# Designing a minibinder against a pentapeptide repeat protein

The target is the pentapeptide repeat-containing protein from Leucobacter sp. OH1287.

Target sequence: MSMEKLTRSQVKYMVARARSEKRLVLFQDVDLSGVNLENLDLRKVTFRRVKLYDTVFNRSDLRNATFMDCDLTRANFSFVDARNIHIRWCVFDPERWRVSDTCRLGSCER

Starting binder: QSPKVKFDFTLTEEQANEGMTLEEAYIAALANLVLELLGKKKIKVTGKKAFKAAKKAVKKELKKEGKNAKKLLKKEGYSDEEIDELFKILMQ

Co-folded model of the target and the binder:
Amino acid sequence: MSMEKLTRSQVKYMVARARSEKRLVLFQDVDLSGVNLENLDLRKVTFRRVKLYDTVFNRSDLRNATFMDCDLTRANFSFVDARNIHIRWCVFDPERWRVSDTCRLGSCER
Amino acid sequence: QSPKVKFDFTLTEEQANEGMTLEEAYIAALANLVLELLGKKKIKVTGKKAFKAAKKAVKKELKKEGKNAKKLLKKEGYSDEEIDELFKILMQ
């Protein structure tokens, strides 16, 4: 079964809607491959069985986010806030993961 | 395309504050998974020194008991492809 493809605008809308309804922000069985998700507040968002191949999370806030059973191949996590991120059963390329924590680790002032 | 490596890990706030990366947290969790399966004590990884110690420890054990480690991982439900990827990551 083909996964539904979502855009950045749809992701932003779905996040805002779930939060306004005080629901868990959950993306499940969707395709976000190659989508630009830079500079977003994605705290406590759950991605379950999501294609995230080549997805760009640069400079997003991913504190307490969960990635479960996702394809994170070539996903870019440069400069994200990844404190308490949970990664479970995912395909990923660790060489592309950088916790650039210039603010979180006190290095913003350095 | 890399096969999935099916286990849980997190980058704790303590680890991040000590300058650890997501890659290092992943490798540390993987190293401790293998050490525990081989009956060895897990190494608490809160910073880069402990990370290097955990990685060195698991490499040493895999050189000695790699075949047993593969057998135990199969019993835990890991596929041959997942086990090969685990070894590749840990032996780097």
């Amino acid at each position: 079964m083909s996964m539904e493809k979502l855009t950045r605008s749809q992701v932003k809308y779905m996040v805002a809607r779930a939060r306004s309804e005080k629901r868990l922000v959950l993306f499940q069985d969707v395709d976000l491959s190659g989508v630009n998700l830079e500079n977003l507040d994605l705290r406590k968002v759950t991605f379950r069985r999501v294609k995230l191949y080549d997805t760009v999370f640069n400079r997003s806030d991913l504190r307490n986010a969960t990635f479960m059973d996702c394809d994170l191949t070539r996903a870019n996590f440069s400069f994200v806030d990844a404190r308490n991120i949970h990664i479970r059963w995912c395909v990923f390329d660790p060489e592309r993961w950088r916790v650039s924590d210039t603010c979180r680790l006190g290095s913003c002032e350095r | 395309q890399s096969p999935k490596v099916k286990f849980d890990f997190t980058l704790t706030e303590e680890q991040a504050n000590e300058g650890m990366t997501l890659e290092e947290a992943y490798i540390a969790a993987l190293a401790n998974l293998v050490l525990e399966l081989l009956g060895k004590k897990k190494i608490k990884v809160t910073g880069k020194k402990a990370f290097k110690a955990a990685k060195k420890a698991v490499k040493k054990e895999l050189k000695k008991e790699g075949k047993n480690a593969k057998k135990l991982l199969k019993k835990e439900g890991y596929s041959d492809e997942e086990i090969d990827e685990l070894f590749k990551i840990l032996m780097q």

All structures and binding outcomes here come from computed models, not from measurements.

## 1. Ala16Tyr

Binder Ala16 rests against target Arg83. If I introduce Ala16Tyr, does predicted binding go down?

No, it goes up, making this mutant the running best. Tyr16 still touches target Arg83, but the binder shifts: its Glu23 and Gln92 reach target Arg98, while its Phe7 loses a backbone hydrogen bond. The gain may come from this repositioning.

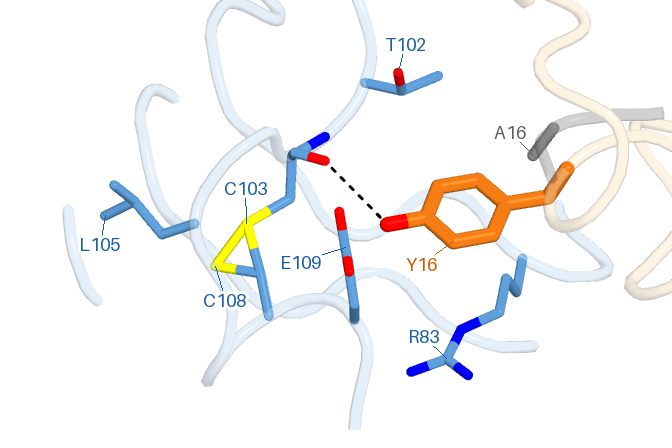
Ala16Tyr, with the old side chain gray, the new one orange, and target residues, including Arg83 and Leu105, blue. Each close-up shows one of several predicted models, with close polar atoms joined by dashes; only those that persist from model to model count as bonds in the text.

## 2. Phe7Leu

Phe7, on the binder's first strand, only grazes target Ile87, Arg88 and Trp89. Would Phe7Leu hurt binding?

No, it is predicted to help, and it carries forward. Leu7 restores the backbone hydrogen bond to target Trp89, although binder Gln92 loses its bond to target Arg98. A smaller side chain may let the strands pair more closely.

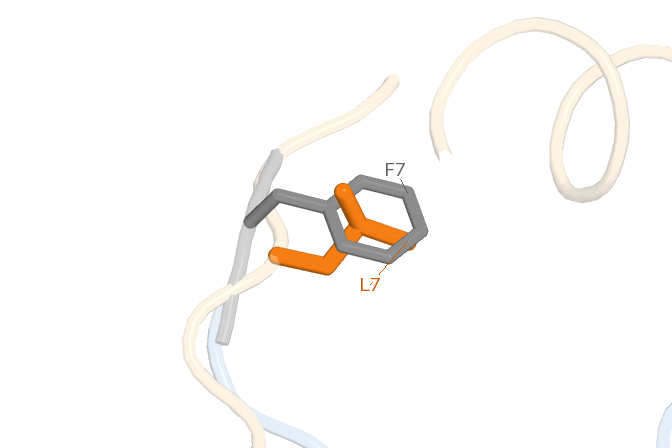
Phe7Leu, with no target residue near enough to draw.

## 3. Leu22Phe + Glu23His

In the binder's second helix, Leu22 contacts target Trp97, while Glu23 skims target Pro94, Trp97 and Arg98. Does Leu22Phe + Glu23His lose or gain affinity?

It loses predicted affinity and is set aside. Phe22 meets target Ile85 and Ile87 instead, His23 has no stable partner, and binder Phe9 loses target Trp97. The larger ring may disturb the hydrophobic packing, but either substitution could be responsible.

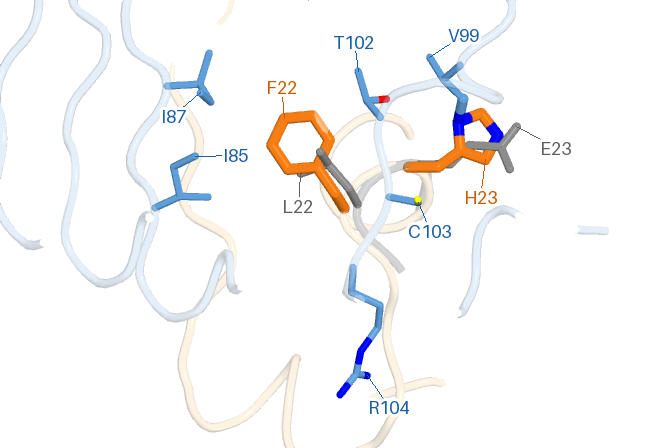
Leu22Phe + Glu23His near target Ile85, Ile87 and Val99, with the old binder overlaid on the new pose.

## 4. Lys4Leu + Leu11Val

Binder Lys4, in a loop, has no lasting target contact; Leu11 touches target Ala82 and pairs with the Asn84 and Ile85 backbone. If I introduce Lys4Leu + Leu11Val, does binding fall?

Yes, predicted binding drops sharply, and the running best stands. The binder can no longer be placed reliably, so contacts cannot explain the loss.

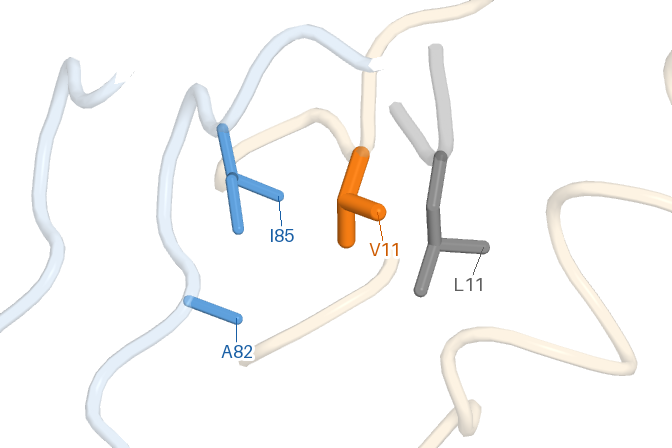
Leu11Val beside target Ala82 and Ile85.

## 5. Glu13Lys + Glu23Ala

Glu13, in the binder's first helix, forms a salt bridge with target Arg83; binder Glu23 makes only glancing contacts. Would Glu13Lys + Glu23Ala hurt how this binder sticks?

Yes, it is predicted to hurt badly, and neither is kept. Lys13 puts a positive charge beside target Arg83, while Ala23 merely brushes target Trp97. Trading attraction for repulsion is the likelier cause.

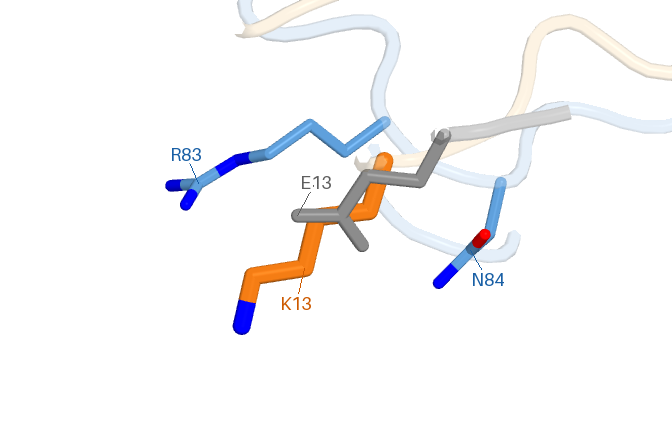
Glu13Lys beside target Arg83 and Asn84.

## 6. Leu11Tyr + Glu85Ser

Binder Leu11 lies against target Ala82, and Glu85, in the binder's fourth helix, sits near target Glu95. Could you tell me whether Leu11Tyr + Glu85Ser loses or gains affinity?

It gains predicted affinity and becomes the running best. Tyr11 keeps the backbone pairing and adds target Arg83. Ser85 touches target Pro94 and hydrogen-bonds to Glu95, which binder Ile89 now also contacts. Extra packing and relief of charge repulsion may both contribute.

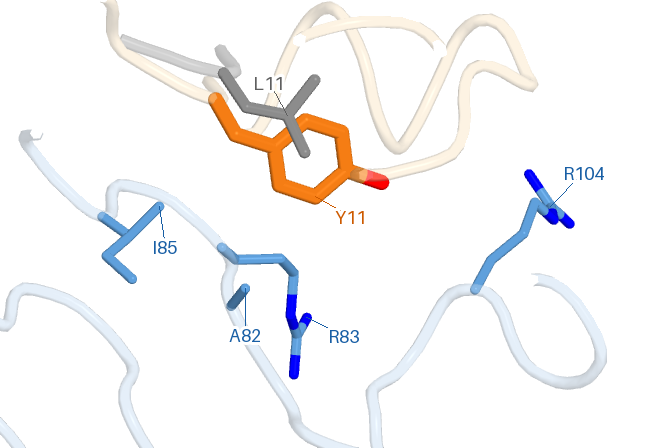
Leu11Tyr among target Ala82, Arg83, Ile85 and Arg104.

## 7. Asp8Ser + Tyr26Phe

Binder Asp8 forms a salt bridge with target Arg88. Tyr26, in the binder's second helix, touches target Phe92 and Trp97 and hydrogen-bonds to the Pro94 backbone. With Asp8Ser + Tyr26Phe, does binding go down?

No, predicted binding rises, and both carry forward. Ser8 trades the salt bridge for a hydrogen bond to target Trp89's backbone. Phe26 nestles against target Phe92, Pro94 and Trp97, a patch that plausibly suits a nonpolar ring, though the two effects cannot be separated.

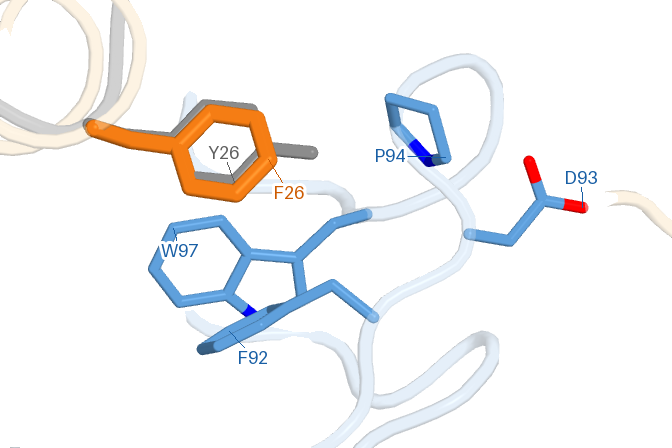
Tyr26Phe with target Phe92, Pro94 and Trp97.

## 8. Ser2Ala + Leu7Pro

Binder Ser2 grazes target Asp93; Leu7 pairs with the backbone of target Trp89 and Cys90 and touches Phe92. Would Ser2Ala + Leu7Pro hurt binding?

Yes, the predicted damage is large, so the mutant is discarded. Ala2 has no stable contact, and Pro7 still touches target Phe92 but loses the pairing. Proline lacks a backbone NH, which probably disrupts the shared sheet.

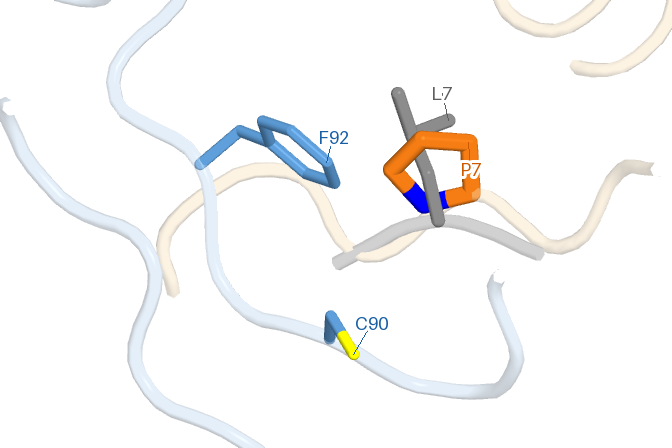
Leu7Pro beside target Cys90 and Phe92.

## 9. Phe26Lys

Binder Phe26 sits against target Phe92, Pro94 and Trp97. Does Phe26Lys lose or gain affinity relative to the running best?

It loses predicted affinity and is dropped. Lys26 misses target Pro94, and binder Phe9 loses target Trp97. A flexible, charged chain probably fills this hydrophobic patch less well than a ring.

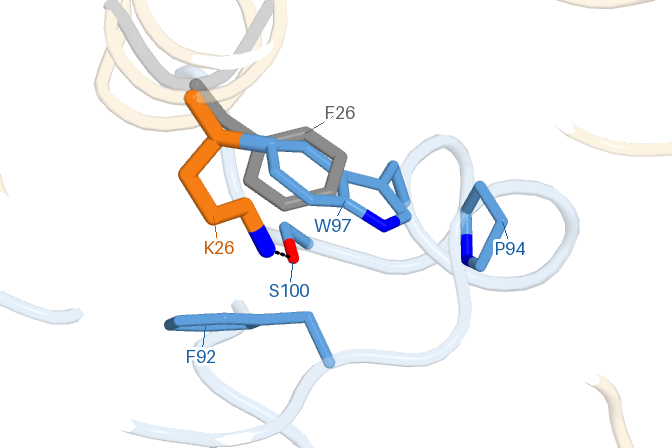
Phe26Lys with target Phe92, Pro94 and Trp97.

## 10. Tyr16Ser + Phe26His

Binder Tyr16 leans on target Arg83 and Arg104, while binder Phe26 occupies the hydrophobic patch. If I introduce Tyr16Ser + Phe26His, does binding decline?

Yes, predicted binding drops, and the running best stays. Ser16 loses target Arg104, and His26 loses target Pro94. Both are smaller and more polar, so reduced packing at either could be responsible.

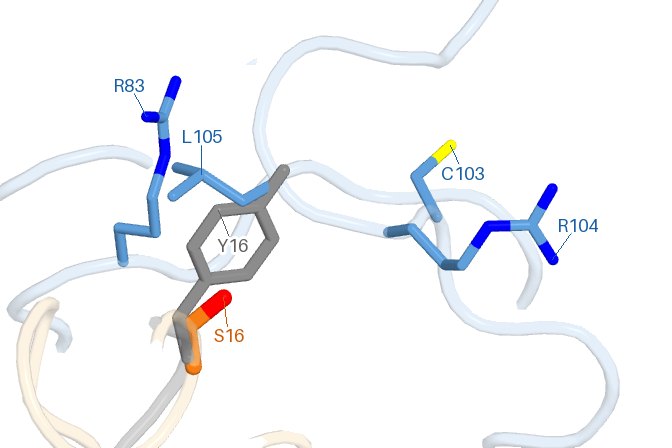
Tyr16Ser near target Arg83 and Arg104.

## 11. Pro3Glu + Val5Ala

Binder Pro3 touches target Asp93; Val5 pairs with target Phe92's backbone and contacts Pro94. Would Pro3Glu + Val5Ala weaken binding?

Yes, it is predicted to hurt severely, and neither is retained. Both positions lose their hold, and binder Lys88 and Ile89 lose contacts with target Glu95. Repulsion from target Asp93, or alanine's weaker preference for strands, may loosen this end.

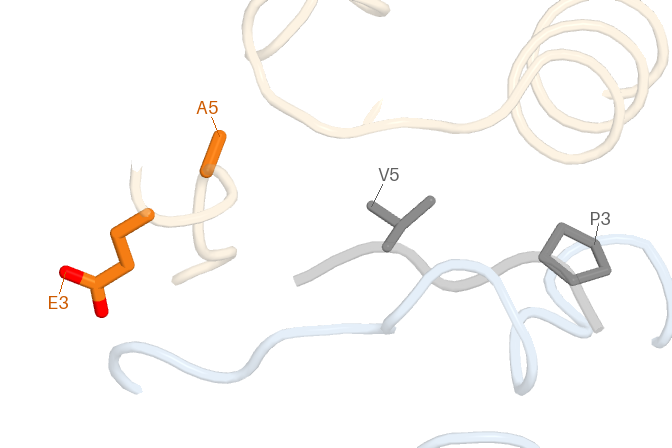
Pro3Glu + Val5Ala, with the old binder overlaid on the new pose and no target residue near enough to draw.

## 12. Glu13Asp + Leu22Glu

Binder Glu13 pairs its charge with target Arg83; Leu22 contacts target Phe77, Ala82, Trp97 and Val99. Does Glu13Asp + Leu22Glu gain or lose affinity?

It loses a great deal of predicted affinity and is rejected. Asp13 hydrogen-bonds to target Asn84 but loses the salt bridge, and Glu22 loses target Phe77 and Val99. Shorter reach and a charge in hydrophobic surroundings may both cost.

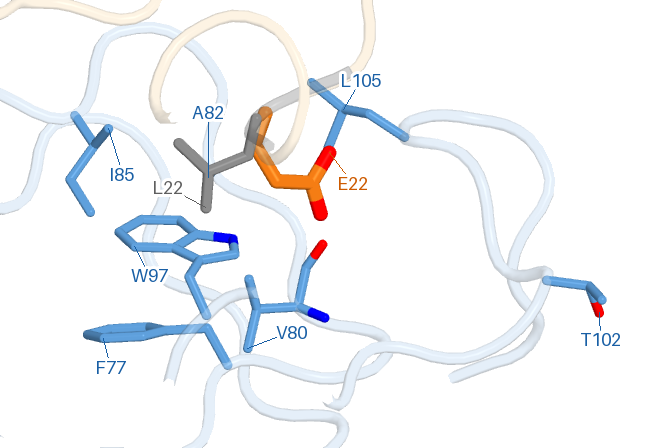
Leu22Glu among target Phe77, Ala82 and Trp97.

## 13. Thr10Glu

On the binder's strand, Thr10 touches and hydrogen-bonds to target His86. If I introduce Thr10Glu, does binding go down?

No, predicted binding holds about steady, and the running best keeps Thr10. Glu10 retains the contact without the hydrogen bond, suggesting that bond matters little.

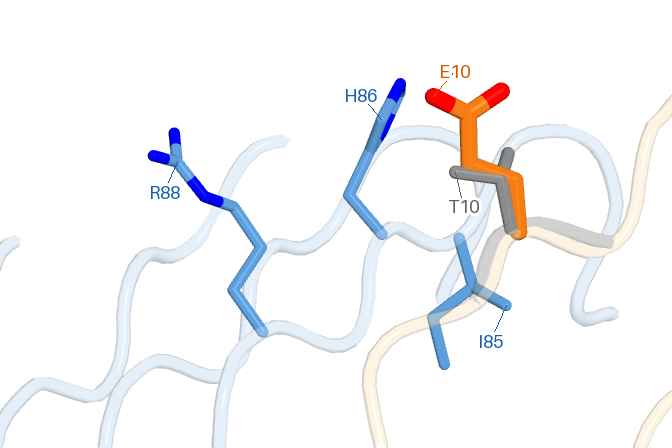
Thr10Glu beside target Ile85, His86 and Arg88.

## 14. Gly47Asn + Ile89Val

Binder Gly47, in a loop, has no regular target partner; Ile89, in the fourth helix, touches target Pro94 and Glu95. Would Gly47Asn + Ile89Val hurt binding?

No, it is expected to help, and this becomes the running best. Neither position changes partners, but binder Lys4 gains a salt bridge to target Asp71 and binder Lys88 settles against target Glu95, while some packing elsewhere is lost. The benefit may be indirect and cannot be assigned to either substitution.

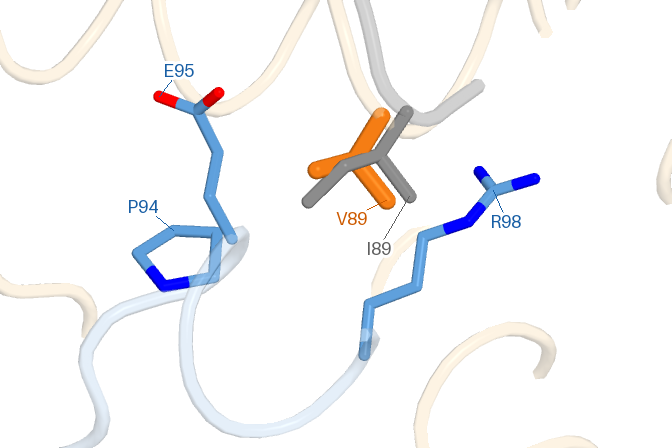
Ile89Val near target Pro94, Glu95 and Arg98.

## 15. Tyr16Asn + Glu23Leu

Binder Tyr16 contacts target Arg83 and Arg104, and binder Glu23 touches target Thr102. Can you tell me whether Tyr16Asn + Glu23Leu loses or gains affinity?

Neither: predicted affinity is about the same, so the running best stands. Asn16 keeps only target Arg83, and Leu23 moves to target Val99. The effects may cancel, or both may be small.

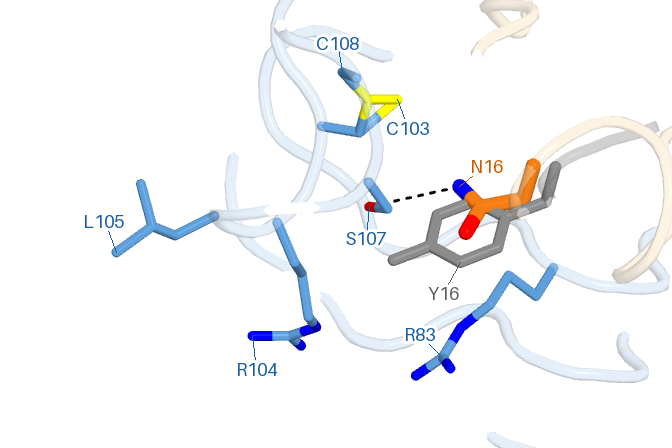
Tyr16Asn near target Arg83, Arg104 and Leu105.

## 16. Thr12Ser

Thr12, in a binder loop, just brushes target Asn84. Does binding drop with Thr12Ser?

No, predicted binding is essentially unchanged, and Thr12 stays. Ser12 makes the same faint contact, so the missing methyl group probably matters little.

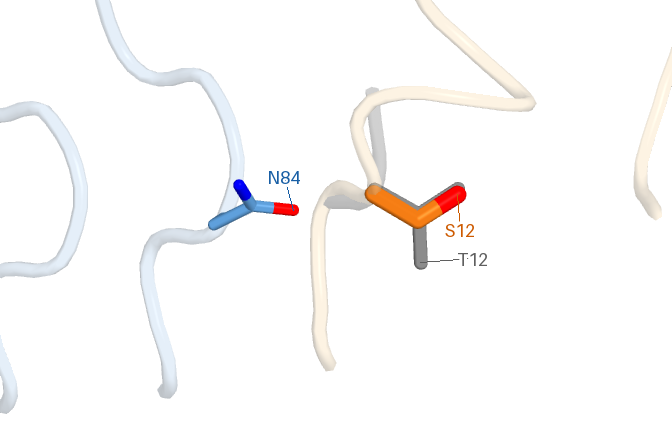
Thr12Ser beside target Asn84.

## What this target wants from a binder

The overall best is mutant 14, predicted to bind far better than the start. It carries Phe7Leu + Asp8Ser + Leu11Tyr + Ala16Tyr + Tyr26Phe + Gly47Asn + Glu85Ser + Ile89Val.

Final binder: QSPKVKLSFTYTEEQYNEGMTLEEAFIAALANLVLELLGKKKIKVTNKKAFKAAKKAVKKELKKEGKNAKKLLKKEGYSDEEIDSLFKVLMQ

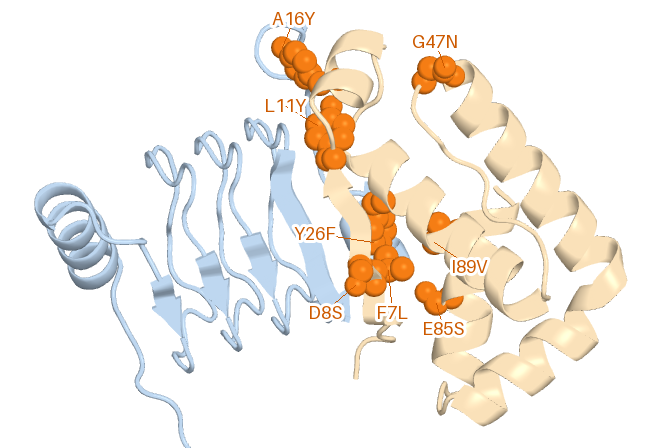
The final complex, with the target pale blue, the binder pale orange, and side chains that differ from the start as orange spheres.

The predictions favor a binder strand whose Val5, Leu7, Phe9 and Tyr11 pair with the target backbone from Asn84 to Phe92. Beside it, they favor nonpolar side chains, binder Phe9, Leu22 and Phe26, around target Trp97. At the edges, they favor an acid at binder position 13 long enough to reach target Arg83, and a small, neutral polar residue at 85 facing target Glu95. Tyrosine beats alanine at binder position 16, though asparagine is tolerated alongside Leu23.

They disfavor lysine at binder position 26 and, on the less certain evidence of paired substitutions, proline at 7, bulk or charge at 22, lysine or aspartate at 13, and an acid at 85. The pairs Pro3Glu + Val5Ala and Lys4Leu + Leu11Val are also predicted to be very costly.